# Changes to a minibinder against an ABM domain-containing protein

The target is an ABM domain-containing protein from Mycobacteriaceae. Its binding site combines a helix, a loop rich in proline and alanine, and neighbouring strands, with charged side chains among the nonpolar ones.

Target sequence: MTVTVILELRFKPDEVAAGRELMGRALQDTRAFDGNVRTDVLVDEDDEAHWLVYEIWETVEHDQAYRAFRAGEGKLTQLPPLLAAPPVKTRYVTSDI

Starting binder, 90 residues: DELEEAINRALDILIDYLESSGEARDFLEALENFKDENELYEKFLSLIQRALARAGMPRPTEREANAYFFYFVYGPDAHVDALRRVAARQ

Modelled complex:
């Protein structure tokens, strides 16, 4: 079953451009990663520093493999210093409503 | 900045706790071999809660614990490298 992951990012105001550059490169790898169905960046229209990264994965196992990659060889060590707040990541299932 | 300083302080306390408790090797093994991030987080949460309590600090909120975890696992390697050094001595 597919899973949806939403990653909320809040950049320091003076680091938004660096965040766009870093995430632009990083998400190419994300979109190419086995089991990534789609990945979109949604930017708060009232706050360019406030993003949601919207990800759909084919299975929980594909999401897990991607996180292990980001904890290891694909680590984005430059991302945390650009953030004004810790990221919030939540995994969802689709409702039948 | 204040967020980064608070995170580094908490992670320093964690490394000291792991050295004293002898749990560094087991946690390093979990960190390097996890399949389920949620299981790794639960191990981390248990350790950071105990480390902070031993240091006389308040129990972290969920948001604080998530920040410490994110920076430890996905951020700069300073504390992971410290963990490796402590684990090698155990």
């Amino acid at each position: 079953m597919t899973v949806t992951v939403i990653l909320e990012l809040r950049f320091k105001p003076d680091e938004v451009a660096a965040g766009r550059e870093l995430m632009g490169r990083a998400l190419q790898d994300t979109r190419a990663f086995d089991g990534n169905v789609r990945t979109d960046v949604l930017v708060d229209e009232d706050d360019e520093a406030h993003w949601l990264v919207y990800e759909i994965w084919e299975t929980v196992e594909h999401d897990q493999a991607y996180r292990a990659f980001r904890a290891g060889e694909g680590k984005l060590t430059q991302l945390p210093p650009l953030l004004a707040a810790p990221p919030v990541k939540t995994r969802y299932v689709t409702s039948d409503i | 900045d204040e967020l980064e300083e608070a995170i580094n302080r908490a992670l320093d306390i964690l490394i000291d706790y792991l050295e004293s408790s002898g749990e560094a090797r087991d946690f390093l093994e979990a960190l390097e071999n996890f399949k389920d991030e949620n299981e790794l987080y639960e191990k981390f949460l248990s350790l950071i809660q105990r480390a902070l309590a031993r240091a006389g600090m308040p129990r972290p909120t969920e948001r604080e614990a998530n920040a410490y975890f994110f920076y430890f696992v996905y951020g700069p390697d300073a504390h992971v490298d410290a963990l490796r050094r402590v684990a090698a001595r155990q």

At the start, the binder's Phe34, Val73 and Tyr74 lie against the target helix around Ala71. Binder Ala67, Phe70 and Tyr71, all in helix 4, cover parts of the target loop from Pro80 to Pro87. The backbones of binder Val73 and Gly75 hydrogen-bond to target Lys75, while binder Asp1, Glu37 and Asp77 form salt bridges with target Lys12, Lys89 and Lys75, respectively.

The structures and binding effects here, however plausible, are computed predictions and have not been measured. Each design is made from, and compared with, the best one so far, called the reference.

## Design 1: G75V

Binder Gly75 sits in the loop after helix 4, where its backbone hydrogen-bonds to target Lys75. Judged against the reference, G75V confers greatly diminished predicted binding. The binder can no longer be placed reliably on the target, so there are no new contacts to read. The turn may need a backbone shape that glycine adopts easily and branched valine resists. Glycine stays.

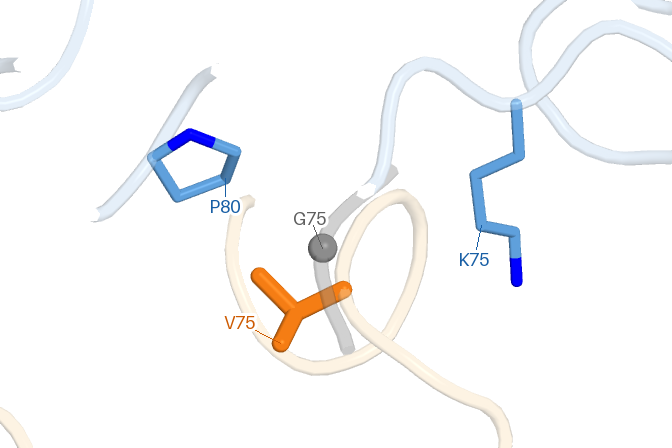
G75V beside target Lys75 and Pro80, with the old side chain in gray, the new one in orange and target residues in blue. Here and below, any dashes link polar atoms that lie close in one sampled model; the text follows the consensus of the predictions, so the two can differ.

## Design 2: Y74F

Binder Tyr74, at the end of helix 4, rests against target Arg70 and Ala71. Predicted binding after Y74F is about unchanged. Phenylalanine meets the same residues, suggesting that the ring does the packing and the hydroxyl adds little. The reference keeps tyrosine.

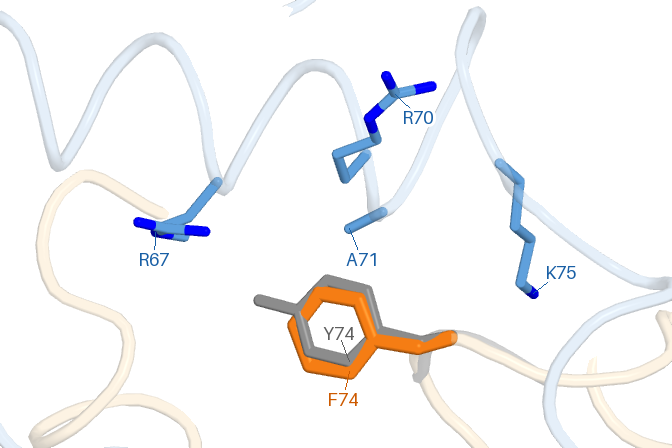
Y74F with target Arg67, Arg70, Ala71 and Lys75.

## Design 3: A67G

Binder Ala67, in helix 4, sits against target Pro86. The A67G variant is predicted to leave this binder about as able to bind as before. Glycine only grazes the proline, so the methyl group's contact seems to bring little net benefit in this setting. The change is not adopted.

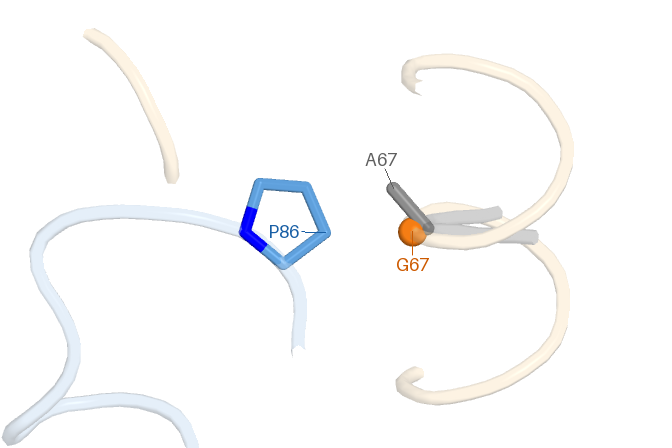
A67G next to target Pro86.

## Design 4: L3G

Binder Leu3, in helix 1, brushes target Ala84, Ala85 and Pro86. For the L3G variant, computed affinity relative to the reference falls. Glycine makes no lasting contact, and binder Tyr71 loses its hydrogen bond to the backbone of target Pro80. Leucine may help seat the binder on this loop, and glycine may also loosen helix 1. Leucine is retained.

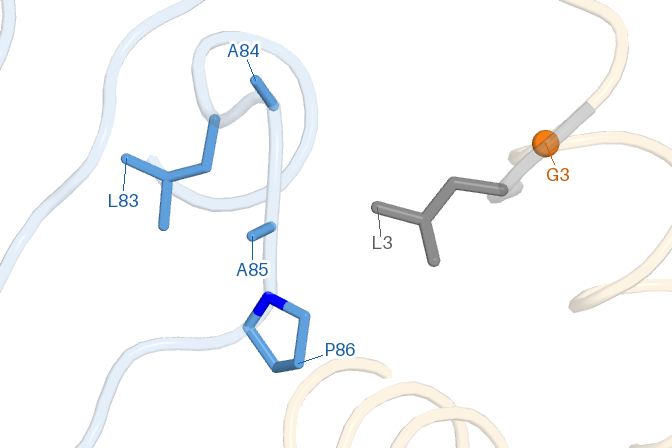
L3G with target Leu83, Ala84, Ala85 and Pro86.

## Design 5: N66F

Binder Asn66, in helix 4, has no stable contact with the target. N66F is expected to strengthen the complex. The new ring lightly touches target Pro87. An aromatic face plausibly suits proline's nonpolar ring better than an amide does, although so faint a contact may not explain the whole gain. This design becomes the reference.

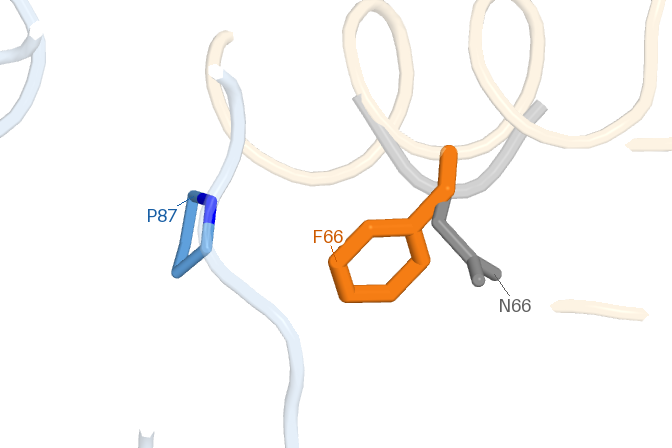
N66F near target Pro87.

## Design 6: F34K

Binder Phe34 reaches from a loop onto Ala68 and Ala71 of the target helix. With F34K, the prediction leaves the reference the better binder by far. No dependable arrangement of the complex emerges. The small alanines probably offer a shallow nonpolar surface that a ring can cover and a flexible, charged lysine cannot. The change is dropped.

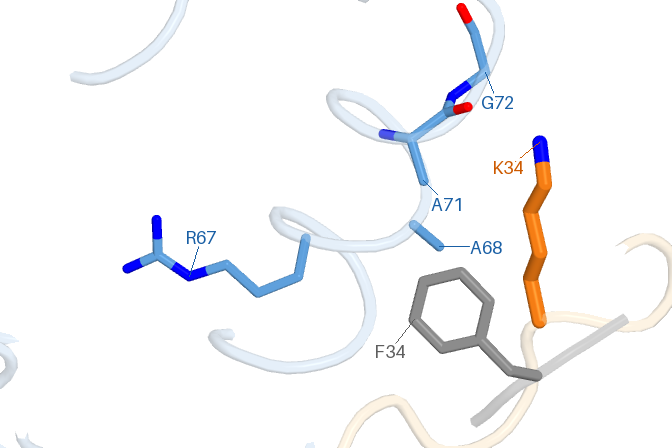
F34K with target Arg67, Ala68, Ala71 and Gly72.

## Design 7: E4K

Binder Glu4, in helix 1, lies against target Pro81. Judged against the reference, E4K confers diminished binding in the model. Lysine finds no regular partner, though binder Phe70 gains packing against target Leu83. Target Lys12 is nearby, so reversing the charge may turn an attraction into a repulsion. Glutamate stays.

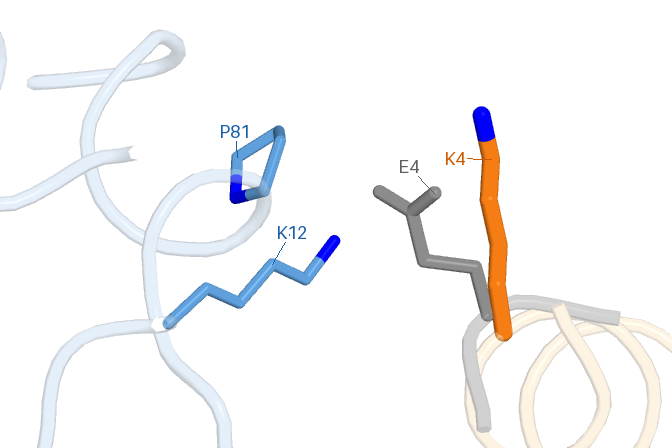
E4K with target Lys12 and Pro81.

## Design 8: G75Q

In the reference, binder Gly75 still hydrogen-bonds through its backbone to target Lys75. Predicted binding after G75Q is sharply reduced. Glutamine keeps that bond and leans on target Pro80. Binder Pro76 now meets target Thr77, but binder Phe70 loses its packing on target Pro80. Since valine also fares badly here, a side chain may distort the turn at a cost the added contacts cannot repay. The reference stands.

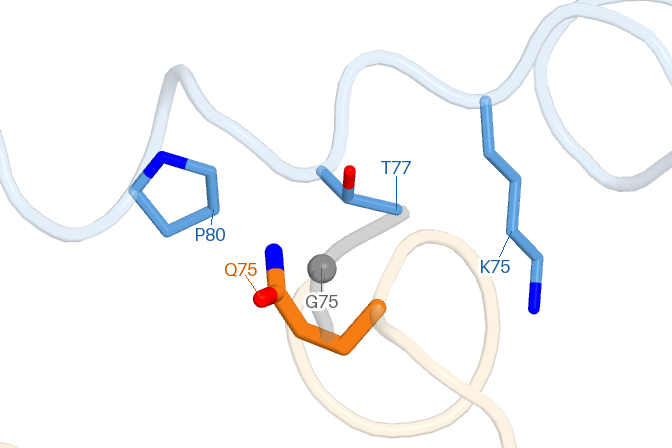
G75Q with target Lys75, Thr77 and Pro80.

## Design 9: Y74Q

Binder Tyr74 covers Arg70 and Ala71 on the target helix. The Y74Q variant is predicted to leave this binder much less able to bind. Its position on the target becomes uncertain. Given that phenylalanine is tolerated, the likely loss is the broad aromatic surface, which a polar amide cannot replace. Tyrosine remains.

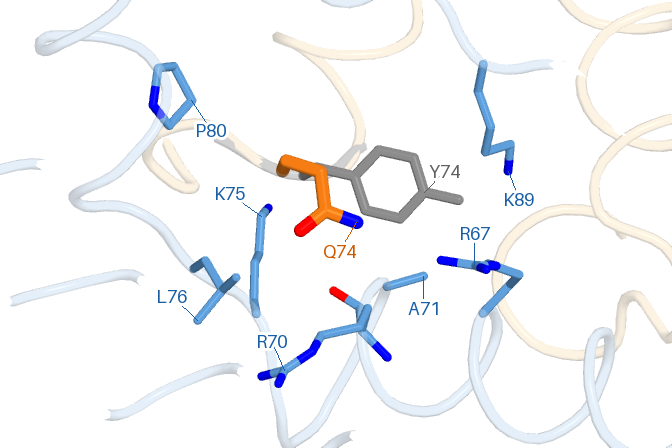
Y74Q among target Arg67, Arg70, Ala71, Lys75, Leu76, Pro80 and Lys89.

## Design 10: F34I

The ring of binder Phe34 spans target Ala68 and Ala71. For the F34I variant, modelled affinity falls steeply. Isoleucine holds no consistent contact, and a new salt bridge from binder Asp36 to target Arg91 does not compensate. Being hydrophobic is apparently not enough, as the shorter, branched side chain seems to lack the ring's reach. The change is discarded.

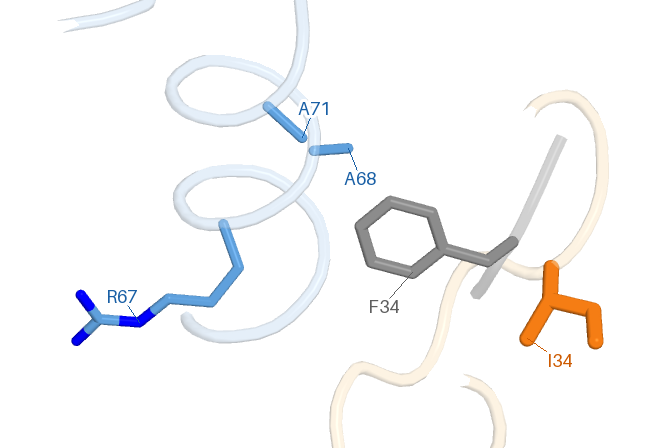
F34I with target Arg67, Ala68 and Ala71.

## Design 11: K35N

Binder Lys35, in the same loop, makes glancing contact with target Gln64. K35N is expected to weaken the complex. Asparagine touches that glutamine just as lightly, so the contacts do not explain the result. One possibility is an effect on the loop that presents binder Phe34. Lysine is kept.

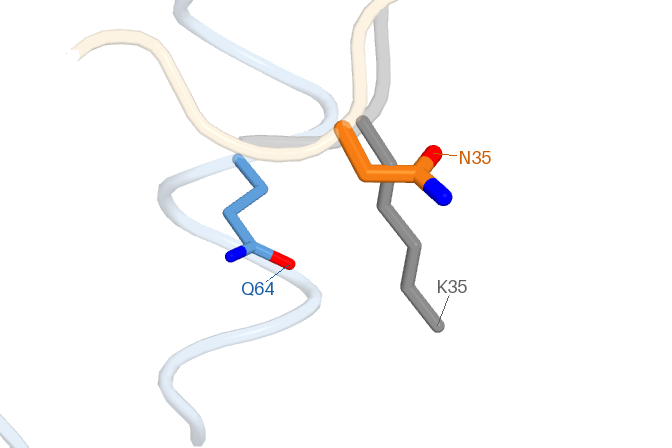
K35N beside target Gln64.

## Design 12: L3V

In the current reference, binder Leu3 nestles against target Ala85. If L3V goes ahead, the reference is predicted to be much the better binder. Valine only skims target Ala84. It is shorter than leucine and less suited to a helix, so, as with glycine, lost reach or a less stable helix 1 may be responsible. The contacts do not show why this penalty is so large. Leucine stays.

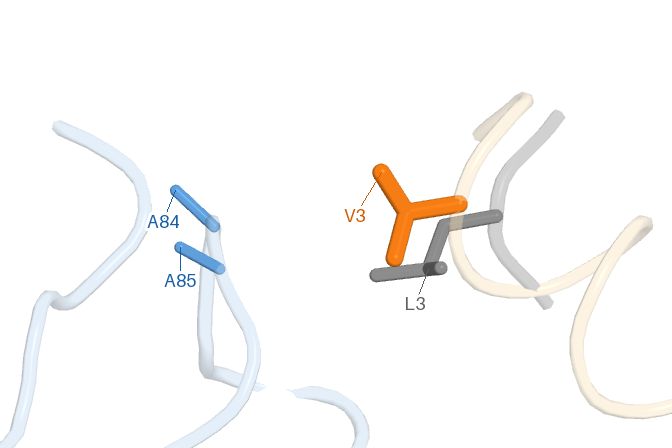
L3V with target Ala84 and Ala85.

## Design 13: F70E

Binder Phe70, in helix 4, presses against target Pro80 and Pro87. Judged against the reference, F70E confers diminished predicted binding. Glutamate forms a salt bridge with target Lys89 in place of that packing, and binder Phe34 loses its hold on target Ala68. The charge pair appears to be a poor exchange for nonpolar cover over the prolines. The change is set aside.

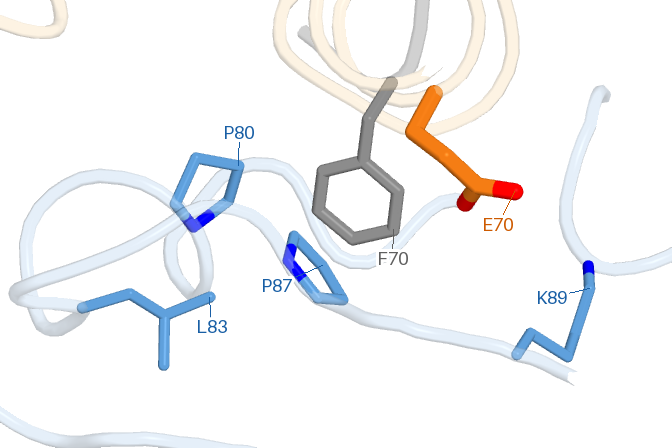
F70E with target Pro80, Leu83, Pro87 and Lys89.

## Design 14: Y71I

Binder Tyr71, also in helix 4, rests on target Pro80. Computed binding after Y71I is reduced. Isoleucine still reaches that proline, but neighbouring binder Phe70 no longer packs against it. The adjacent rings may fit the target loop as a unit that a branched side chain disturbs. The reference keeps tyrosine.

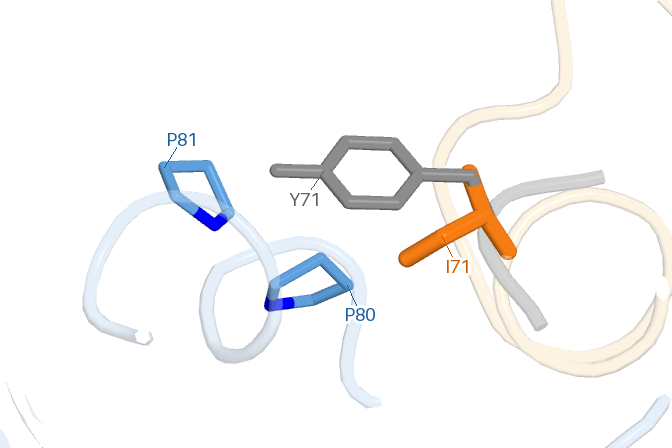
Y71I with target Pro80 and Pro81.

## Design 15: F34Y

Binder Phe34 sits on the nonpolar patch formed by target Ala68 and Ala71. The F34Y variant is predicted to leave this binder far less able to bind. The model gives no trustworthy placement, although only a hydroxyl has been added. That group may lack room or a hydrogen-bond partner. Together with lysine and isoleucine, tyrosine points to a position selective for both shape and polarity. Phenylalanine stays.

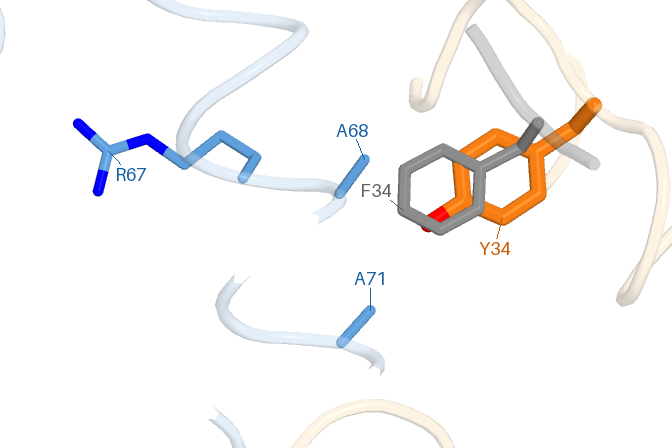
F34Y with target Arg67, Ala68 and Ala71.

## Design 16: F72Y

Binder Phe72, in helix 4, has only marginal contact with target Lys75. For the F72Y variant, predicted affinity falls far below that of the reference. Tyrosine's contact is equally marginal, but binder Gly75 loses its backbone hydrogen bond to that lysine. The hydroxyl may upset the binder's own packing and shift the turn that follows. The change is not kept.

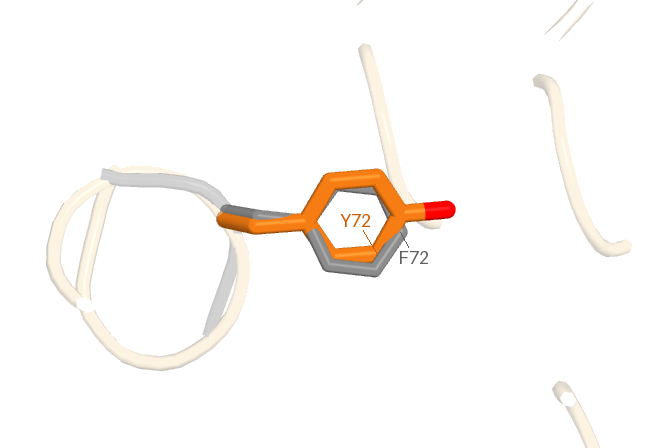
F72Y, with no target residue close enough to be drawn.

## Design 17: N38D

Binder Asn38, in helix 3, makes no persistent contact with the target. N38D is expected to strengthen the complex. Aspartate forms a salt bridge with target Arg91. Because it is nearly the same size as asparagine, it probably adds this attraction with little need for rearrangement. The design, now carrying N66F+N38D, becomes the reference.

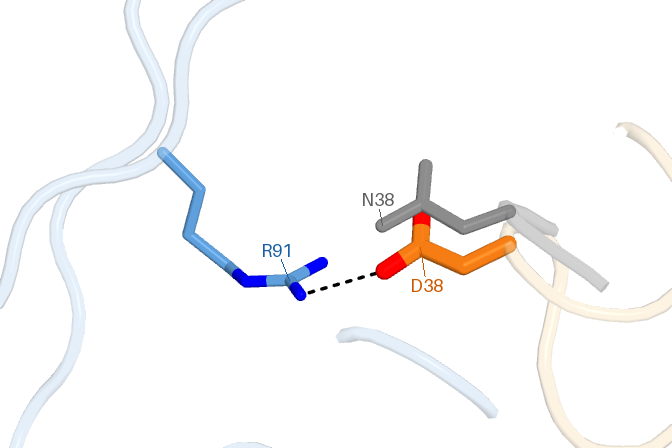
N38D beside target Arg91.

## Design 18: A67G

Binder Ala67 still sits against target Pro86, now in a reference containing N66F+N38D. With A67G added, that reference is predicted to be outperformed by a wide margin. Glycine itself only brushes target Pro86 and Pro87. Elsewhere, binder Leu3 gains packing on target Ala84, and binder Arg63 settles against target Pro86, though it also approaches the like charge of target Arg10.

Removing the methyl group may let the binder sit more snugly on the loop. The same change is about neutral in design 3, so its benefit appears to depend on N66F, N38D or both; these designs cannot distinguish which. A67G is carried forward.

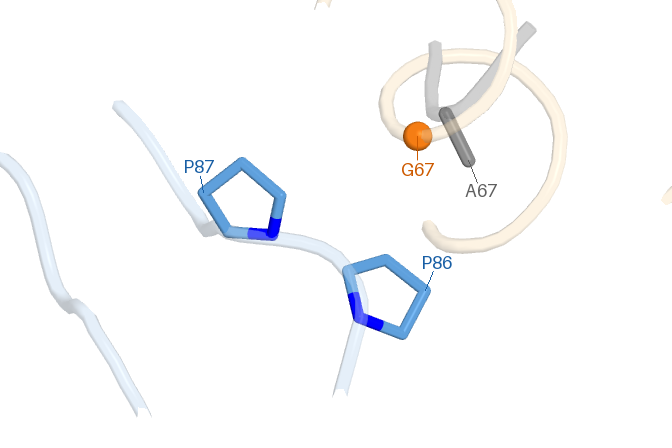
A67G with target Pro86 and Pro87.

## Design 19: F70N

Binder Phe70 continues to cover target Pro80 and Pro87. Judged against the reference, F70N confers greatly diminished modelled binding. Asparagine keeps contact with target Pro87 but not Pro80, and binder Val73 loses its packing on target Ala71. As with glutamate, a smaller polar side chain seems unable to span the prolines, and the disturbance reaches the target helix. Phenylalanine is retained.

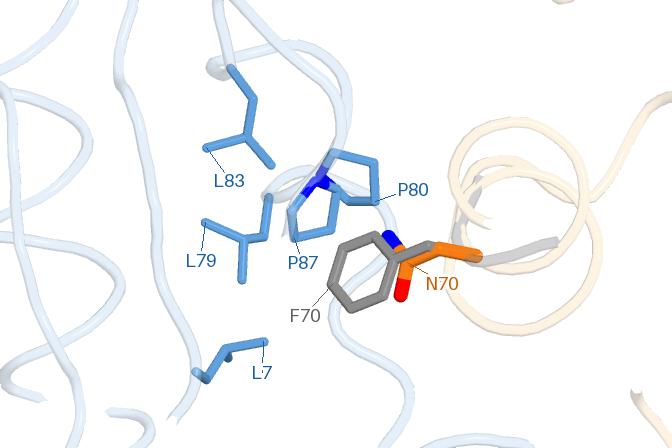
F70N with target Leu7, Leu79, Pro80, Leu83 and Pro87.

## Final design: N38D+N66F+A67G

The best design overall is design 18, which is predicted to bind far better than the starting binder and has a confidently modelled interface.

Final sequence: DELEEAINRALDILIDYLESSGEARDFLEALENFKDEDELYEKFLSLIQRALARAGMPRPTEREAFGYFFYFVYGPDAHVDALRRVAARQ

In this complex, binder Phe66 lies against target Pro87 and Lys89, and binder Asp38 pairs with target Arg91. Binder Arg63, itself unchanged, forms a salt bridge with target Glu8, hydrogen-bonds to the backbone of target Pro86, and packs against that proline and target Val88.

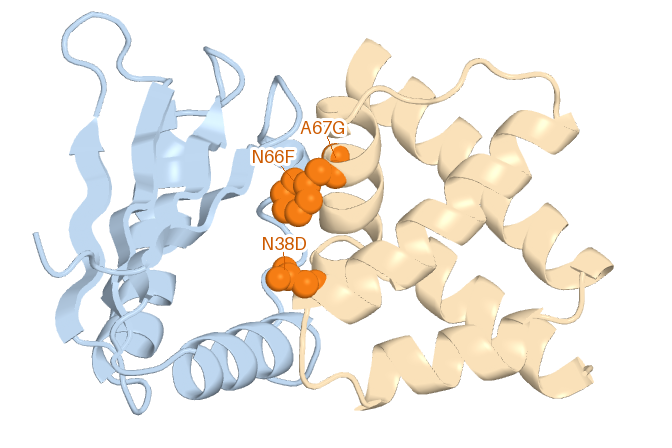
The whole final complex, with the target in pale blue, the binder in pale orange and side chains that differ from the start as orange spheres.

## What this target wants from a binder

The predictions favor aromatic rings over the target's alanines and prolines. Facing the target helix, binder position 34 does best with phenylalanine, while position 74 accepts either tyrosine or phenylalanine. Facing the target loop, the preferred binder residues are Phe66, Phe70 and Tyr71, supported by the reach of Leu3.

They also favor glycine at particular places. Binder Gly75 suits the turn that hydrogen-bonds to target Lys75, probably with support from binder Phe72. Glycine at binder position 67 helps with Phe66 and Asp38 present, which shows why a neutral change can be worth retesting after the interface has altered.

Around this packing, the favored design sets acidic side chains against the target's basic ones: binder Asp1 and Glu4 with target Lys12, binder Glu37 with target Lys89, binder Asp38 with target Arg91, and binder Asp77 with target Lys75. Of these, only binder positions 4 and 38 are tested directly.

In the binder, the predictions argue against replacing the rings at 34, 70, 71 or 74 with the nonaromatic residues tried, adding a hydroxyl at 34 or 72, and giving position 75 a side chain such as valine or glutamine. They also disfavor shortening Leu3, reversing the charge of Glu4 and putting asparagine at 35. A new salt bridge is favored when it adds to the aromatic packing, and does not make up for losing it.